The target is a bacterial MIP18 family-like domain-containing protein.

Target sequence: MEEKLMRALHEVLDPEYPVNVVDLGLVRGVAYDKGKARVRLTFTSLGCPCTEIIKEDIRNRLLQVEGVQEVEIEEVFEPWSAEDISPKGRLILLQLGVT

Starting minibinder sequence: GIEMIIAALRRLKRRAEVIAESEDEEVQHYARHLDRALSYFIEFARENEDEEDDEEFRRQRAEELEKLRRYIRYLEMQAREAAEAAQ

Here is the predicted structure of the unmutated complex.
């Protein structure tokens, strides 16, 4: 189930980059128990309104996964840096001219 | 100020709507998502317009706008490449 949840999260895009939240390094963990999906998310501290967009999109996407009746999103205090971006995510950002 | 940023975001939203007409399903998907996100950013800026004198607030909105301009240009390029490949 957790692998299925991670695959679904690859379909959730960041609102400011054409990169999914997993490849941006925002997803720090996923768990499943008795119909409840839990997602551990980190965010930058830039005061961006992106947080609510991402949470809503994650909830809507994971509720479409068979066997998921409830989604809980936990914000975690884990530092995020550009080094958390996957190789695939970096390639896309390079195409944008972002280093 | 903030009023100019909101106008620029609205122009980007119209461009996203055009991109969403692409026959490429992935480009359509990205464009529709960006269109919805732009509505959110516009409303956020409008709801907080009275913070216009806050330099940090203005700087963050301008940085956000520049990111969204790059995203729009990227999708427009993807749409053109998809249309050319279909010929």
């Amino acid at each position: 189930m957790e692998e299925k949840l991670m695959r679904a999260l690859h379909e959730v895009l960041d609102p400011e980059y054409p990169v999914n939240v997993v490849d941006l390094g925002l997803v720090r963990g996923v768990a499943y128990d008795k119909g409840k999906a839990r997602v551990r998310l980190t965010f930058t501290s830039l005061g961006c309104p992106c947080t609510e967009i991402i949470k809503e999109d994650i909830r809507n996407r994971l509720l479409q996964v068979e066997g998921v009746q409830e989604v809980e999103i936990e914000e975690v205090f884990e530092p995020w840096s550009a080094e958390d971006i996957s190789p695939k995510g970096r390639l896309i950002l390079l195409q944008l001219g972002v280093t | 100020g903030i009023e100019m940023i909101i106008a620029a975001l609205r122009r980007l939203k119209r461009r996203a709507e055009v991109i969403a007409e692409s026959e490429d399903e992935e480009v359509q998907h990205y464009a529709r998502h960006l269109d919805r996100a732009l509505s959110y950013f516009i409303e956020f800026a409008r709801e907080n317009e009275d913070e216009e004198d806050d330099e940090e607030f203005r700087r963050q909105r301008a940085e956000e706008l520049e990111k969204l301009r790059r995203y729009i240009r990227y999708l427009e390029m993807q749409a053109r490449e998809a249309a050319e490949a279909a010929q």

All structures and binding outcomes here are computed, not measured.

## Trial 1: Position 77

With arginine in place of the binder's Met77, predicted binding is essentially unchanged. Methionine has no steady target contact, whereas arginine hydrogen-bonds to the backbone of the target's Gln95. The new bond brings no evident gain, and the starting design remains the parent sequence, the best so far.

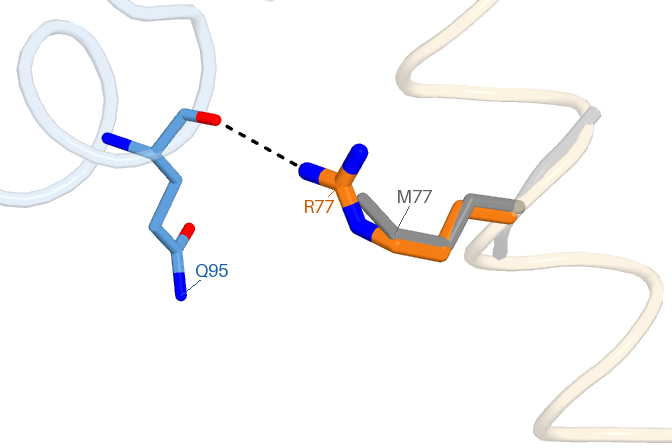
Arginine in place of Met77 beside the target's Gln95, with the old side chain gray, the new one orange and target residues blue. Only one of the repeated predictions is pictured each time, with dashes for its possible hydrogen bonds; the text goes by what most predictions agree on, which may be fewer bonds.

## Trial 2: Position 71

Glutamine in place of the binder's Tyr71 is predicted to be strongly deleterious and is dropped. Tyrosine lies against the target's loop residues Glu16, Tyr17 and Pro18, while the variant cannot be placed reliably on the target. A flexible amide is probably a poor substitute for the ring's broad, flat surface.

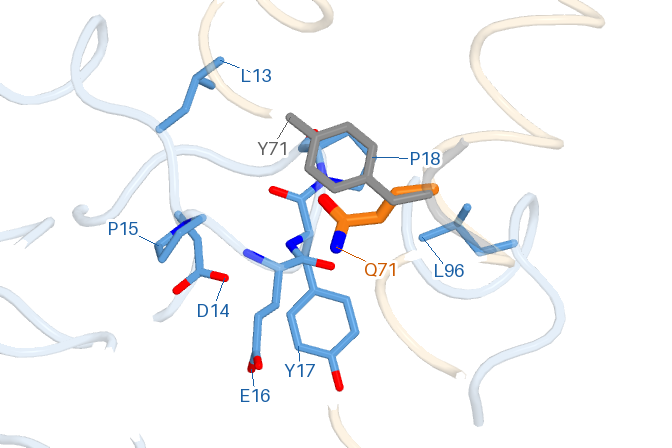
Glutamine in place of Tyr71, laid onto the parent's pose, with target residues Leu13 to Pro18 and Leu96.

## Trial 3: Positions 30, 41, 60 and 74

The binder receives threonine in place of Tyr30, glutamine in place of Phe41, glutamate in place of Gln60 and tryptophan in place of Tyr74. The predicted effect is sharply negative, and none is kept.

No dependable binding arrangement emerges. In the parent, Tyr30 covers the target's Leu13 and Pro18, Phe41 its Pro15, Glu16, Pro49 and Cys50, and Tyr74 its Pro18 and Leu96; Gln60 only grazes its Leu46. Losing the rings at 30 and 41 is a plausible cause, but no replacement is isolated.

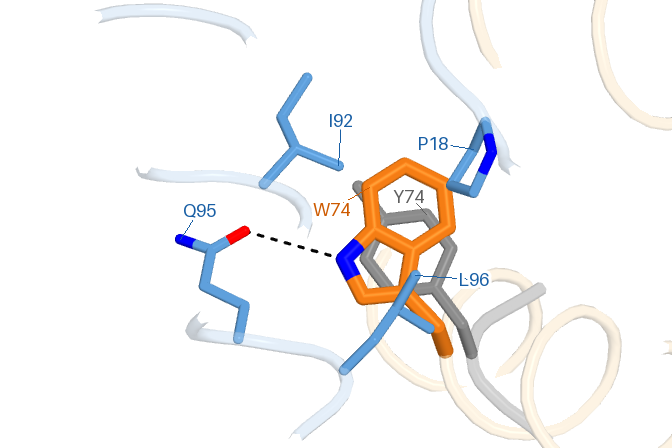
Tryptophan in place of Tyr74, with the target's Pro18, Ile92, Gln95 and Leu96.

## Trial 4: Positions 30, 67, 68 and 71

A binder with leucine in place of both Tyr30 and Lys67, methionine in place of Leu68 and alanine in place of Tyr71 underperforms badly in silico and is discarded. Its position on the target is uncertain. Leucine cannot reproduce Lys67's salt bridge to the target's Glu16, which Leu68 also touches, and both rings beside the target's Pro18 are gone. Any of these changes could contribute.

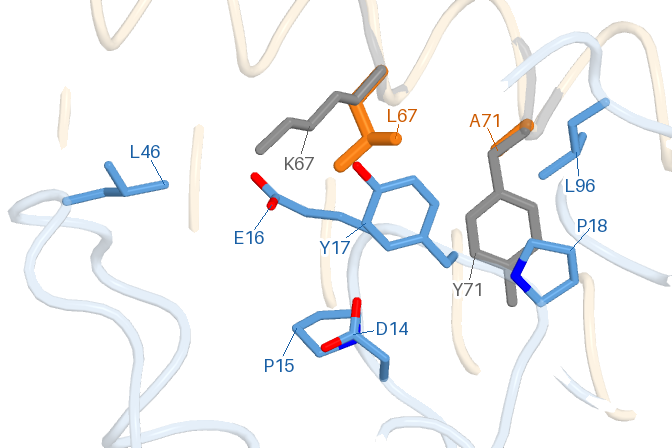
Alanine in place of Tyr71 and leucine in place of Lys67, laid onto the parent's pose, with target residues including Glu16, Tyr17 and Pro18.

## Trial 5: Position 70

Predicted binding is greatly reduced by methionine in place of the binder's Arg70, so arginine stays. It hydrogen-bonds to the backbone of the target's Gly97, and the variant has no convincing pose. Methionine is long but lacks both a charge and a hydrogen-bond donor, either of which may matter here.

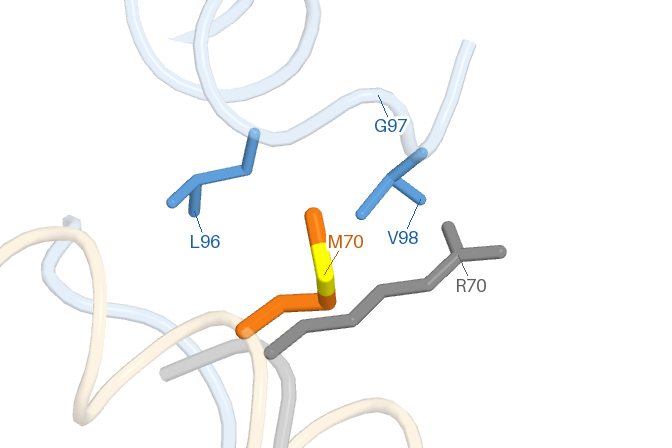
Methionine in place of Arg70, with the target's Leu96, Gly97 and Val98.

## Trial 6: Positions 37 and 41

Serine in place of Ala37, with tryptophan in place of Phe41, makes the binder inferior by the score, and neither is retained. Both original residues rest on the target's Pro15, but the variant's placement is unresolved. A hydroxyl may suit this nonpolar spot poorly, or the larger ring may crowd the target's Pro49 and Cys50.

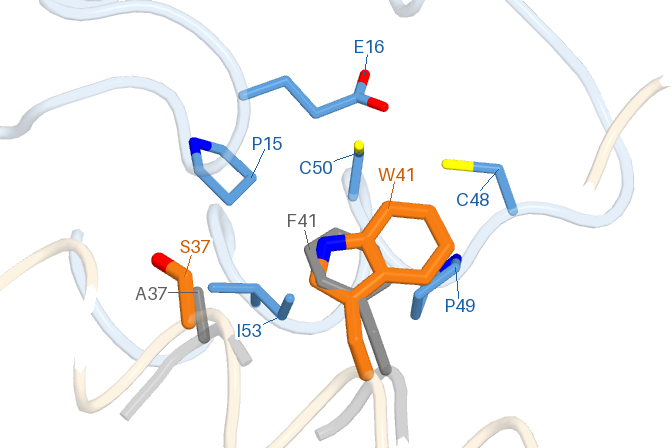
Tryptophan in place of Phe41 and serine in place of Ala37, with target residues including Pro15, Pro49 and Cys50.

## Trial 7: Position 74

On its own, tryptophan in place of the binder's Tyr74 is predicted to be beneficial, and it enters the parent sequence. It preserves tyrosine's packing on the target's Pro18 and Leu96 and also reaches Gln95, touching it and forming a hydrogen bond. The indole's larger surface and NH donor probably both help. A useful replacement can thus be hidden in a poor combination, as in trial 3.

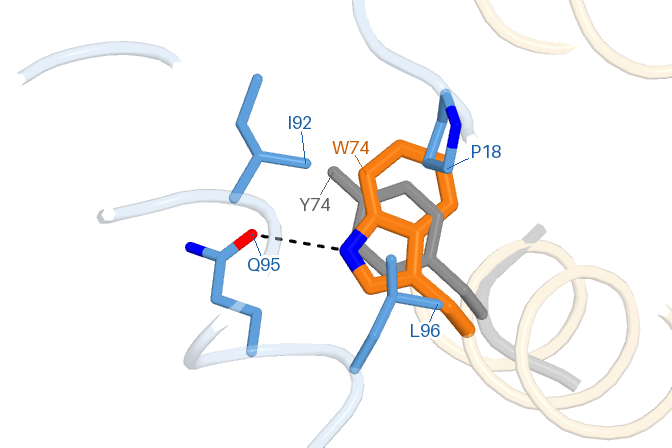
Tryptophan in place of Tyr74, with the target's Pro18, Ile92, Gln95 and Leu96.

## Trial 8: Position 71

For phenylalanine in place of the binder's Tyr71, the predicted effect is negative, and tyrosine stays. The ring still meets the target's Glu16, Tyr17 and Pro18, and adds Pro15. Elsewhere, the binder's His33 trades hydrogen bonds with the target's Asp57 and Leu13 backbone for one with its Asp14 backbone. The binder's Leu68 leaves the target's Glu16, while Trp74 gains the target's Ile92. These mixed shifts offer no clear explanation.

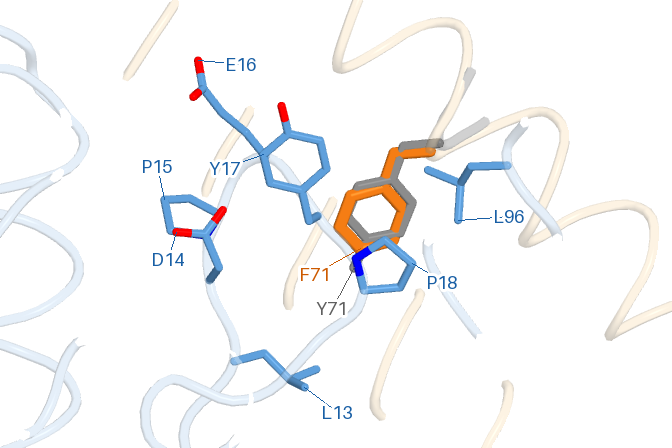
Phenylalanine in place of Tyr71, with target residues Leu13 to Pro18 and Leu96.

## Trial 9: Positions 11, 40, 60 and 64

Here the binder takes glutamate in place of both Arg11 and Gln60, valine in place of Tyr40 and asparagine in place of Glu64. It is far inferior by the score and is set aside.

Valine still touches the target's Ile53 but loses tyrosine's hydrogen bond to its Glu56. The binder's positions 60 and 64 only brush the target, and 11 has no steady contact. The added negative charge may be unwelcome near an acidic target surface, though the contacts do not settle the cause.

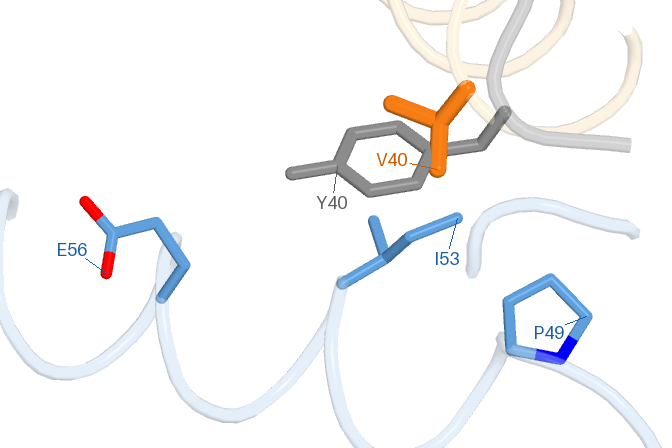
Valine in place of Tyr40, with the target's Pro49, Ile53 and Glu56.

## Trial 10: Positions 29, 37, 44 and 46

With arginine in place of His29, valine in place of Ala37, tyrosine in place of Phe44 and glutamate in place of Arg46, the binder outperforms the parent in silico. All four are carried forward.

Arginine hydrogen-bonds to the backbone of the target's Glu11, which histidine only skims. Valine extends alanine's contact with the target's Pro15 to Ile53, tyrosine stays on its Pro49, and position 46 remains without steady contact. Some neighbouring contacts are lost, including the binder's Phe41 with the target's Pro15. Fuller nonpolar packing and the new bond may outweigh those losses, but credit belongs to the group.

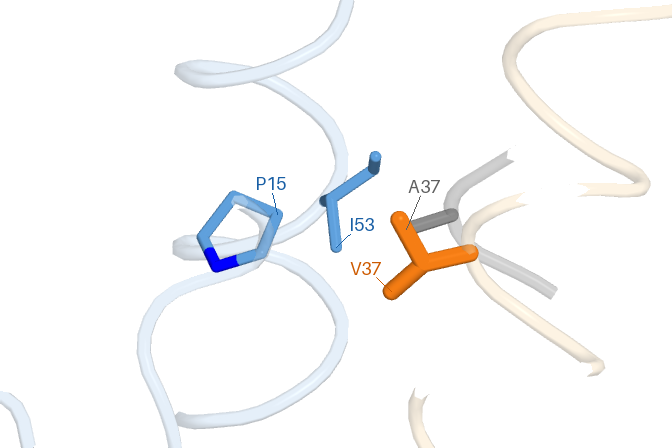
Valine in place of Ala37, with the target's Pro15 and Ile53.

## Trial 11: Position 64

Serine in place of the binder's Glu64 improves predicted binding and joins the parent sequence. Glutamate holds a negative charge close to the target's Glu16, whereas serine hydrogen-bonds to that residue. Turning a repulsion into an attraction is the likely benefit. Asparagine also removes the charge in trial 9, but it forms no such bond and comes with other replacements.

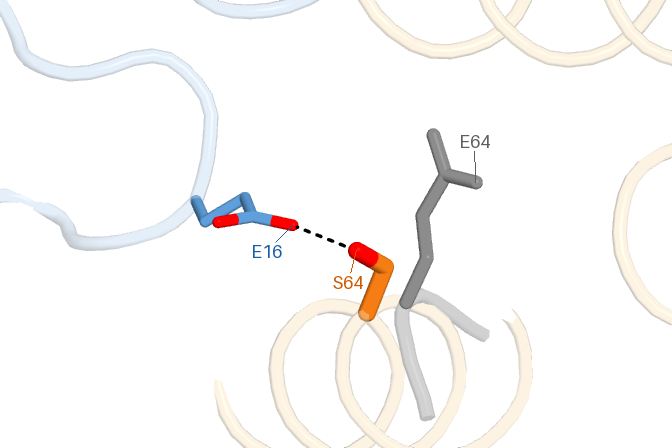
Serine in place of Glu64, with the target's Glu16.

## Trial 12: Positions 40 and 71

Phenylalanine in place of Tyr40 and lysine in place of Tyr71 are together predicted to be severely deleterious to the binder, and both are dropped. The model finds no trustworthy pose. Phenylalanine lacks the hydroxyl that bonds to the target's Glu56, and lysine removes the ring from its Glu16, Tyr17 and Pro18. Trial 2 makes the missing ring the likelier cause.

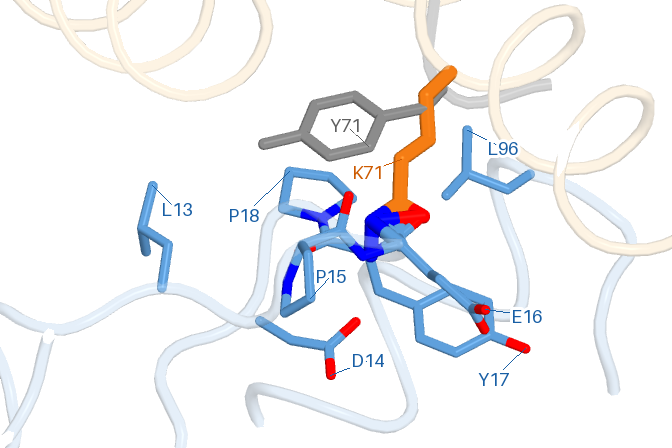
Lysine in place of Tyr71, with target residues Leu13 to Pro18 and Leu96.

## Trial 13: Position 71

In the current parent, phenylalanine in place of the binder's Tyr71 is predicted to be neutral, and it is not adopted. Both rings contact the target's Glu16, Tyr17 and Pro18, while the binder's His33 again shifts from the target's Asp57 to its Asp14 backbone. The contrast with trial 8 suggests that the hydroxyl's value depends on the surrounding sequence.

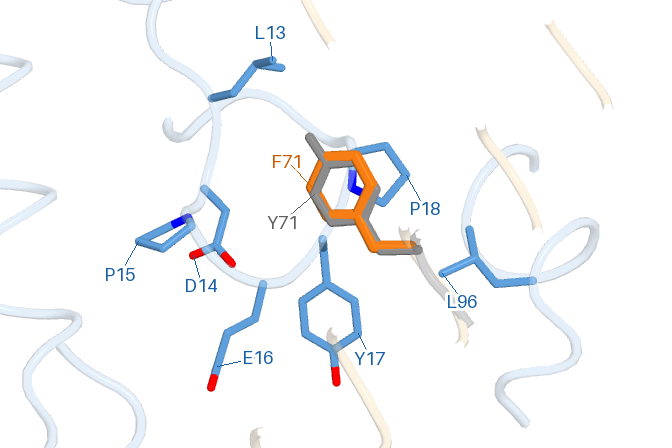
Phenylalanine in place of Tyr71, with target residues Leu13 to Pro18 and Leu96.

## Trial 14: Positions 29, 33, 67 and 68

The binder gets proline in place of Arg29, asparagine in place of His33, arginine in place of Lys67 and alanine in place of Leu68. Predicted binding is reduced, and the parent stands.

Proline forfeits the bond to the target's Glu11 backbone and may distort the binder's helix, while alanine no longer reaches the target's Glu16. Asparagine bonds to the target's Asp14 backbone instead of Asp57, and arginine preserves the Glu16 salt bridge. A new bond from the binder's Arg61 to the target's Cys48 backbone apparently cannot compensate.

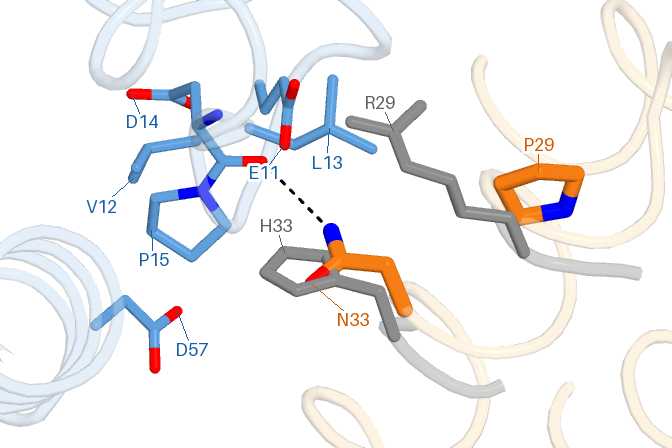
Asparagine in place of His33 and proline in place of Arg29, with target residues Glu11 to Pro15 and Asp57.

## Trial 15: Positions 40 and 71

When the binder has isoleucine in place of Tyr40 and phenylalanine in place of Tyr71, the predicted effect is positive, and both pass into the parent sequence. Isoleucine keeps the packing on the target's Pro49 and Ile53 but gives up the bond to Glu56. Phenylalanine's contacts and the shift of the binder's His33 repeat trial 13. That neutral result points to isoleucine, alone or through the pairing, perhaps because it fits the nonpolar patch more snugly.

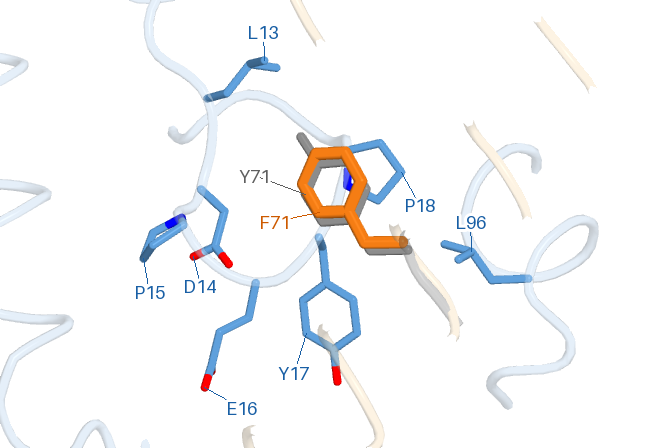
Phenylalanine in place of Tyr71, with target residues Leu13 to Pro18 and Leu96.

## Trial 16: Position 3

Asparagine in place of the binder's Glu3 leaves predicted binding about the same and is not kept. Neither side chain, in the first helix, steadily contacts the target. The binder's Arg70 picks up a contact with the target's Leu96, to no apparent advantage.

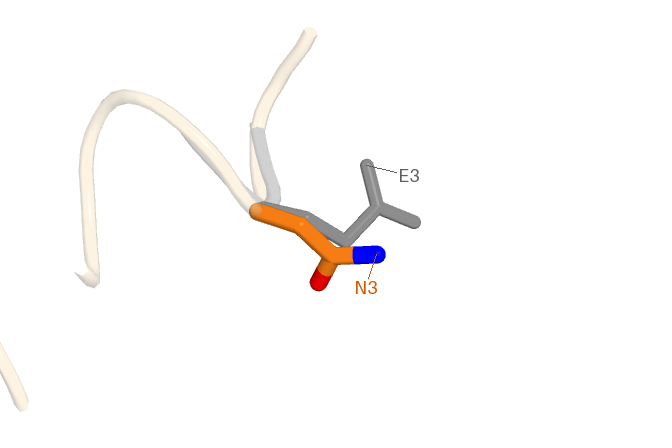
Asparagine in place of Glu3, with no target residue close enough to be drawn.

## What the predictions favor

The best design, from trial 15, is far superior to the start by the score and has a confidently modelled interface.

Final sequence: GIEMIIAALRRLKRRAEVIAESEDEEVQRYARHLDRVLSIFIEYAEENEDEEDDEEFRRQRAESLEKLRRFIRWLEMQAREAAEAAQ

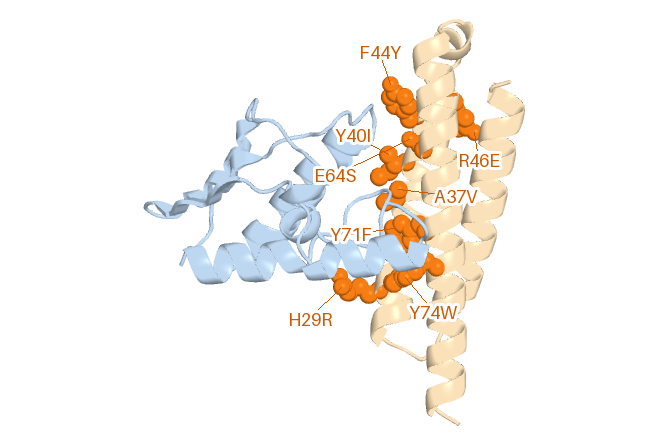
The final complex, with the target pale blue, the binder pale orange and side chains that differ from the start as orange spheres.

The binder's second and fourth helices carry the interface. Around the target's Pro18, the predictions favor aromatic rings: Tyr30, phenylalanine or tyrosine at 71, and Trp74, which also bonds to the target's Gln95. For the target's patch of Pro15, Pro49, Cys50 and Ile53, they favor the binder's Val37, Ile40, Phe41 and Tyr44, although evidence for these comes from combined replacements.

The target's Glu16 is best met by a small donor at binder position 64 and a positive charge at 67, with Leu68 packed alongside. The binder's Arg36 pairs with the target's Asp57, while its Arg29, His33 and Arg70 bond to exposed target backbone.

The predictions argue against losing the ring at binder position 71, putting methionine at 70 and placing an acid beside the target's Glu16. They also caution against small or polar substitutes for the binder's other contacting rings.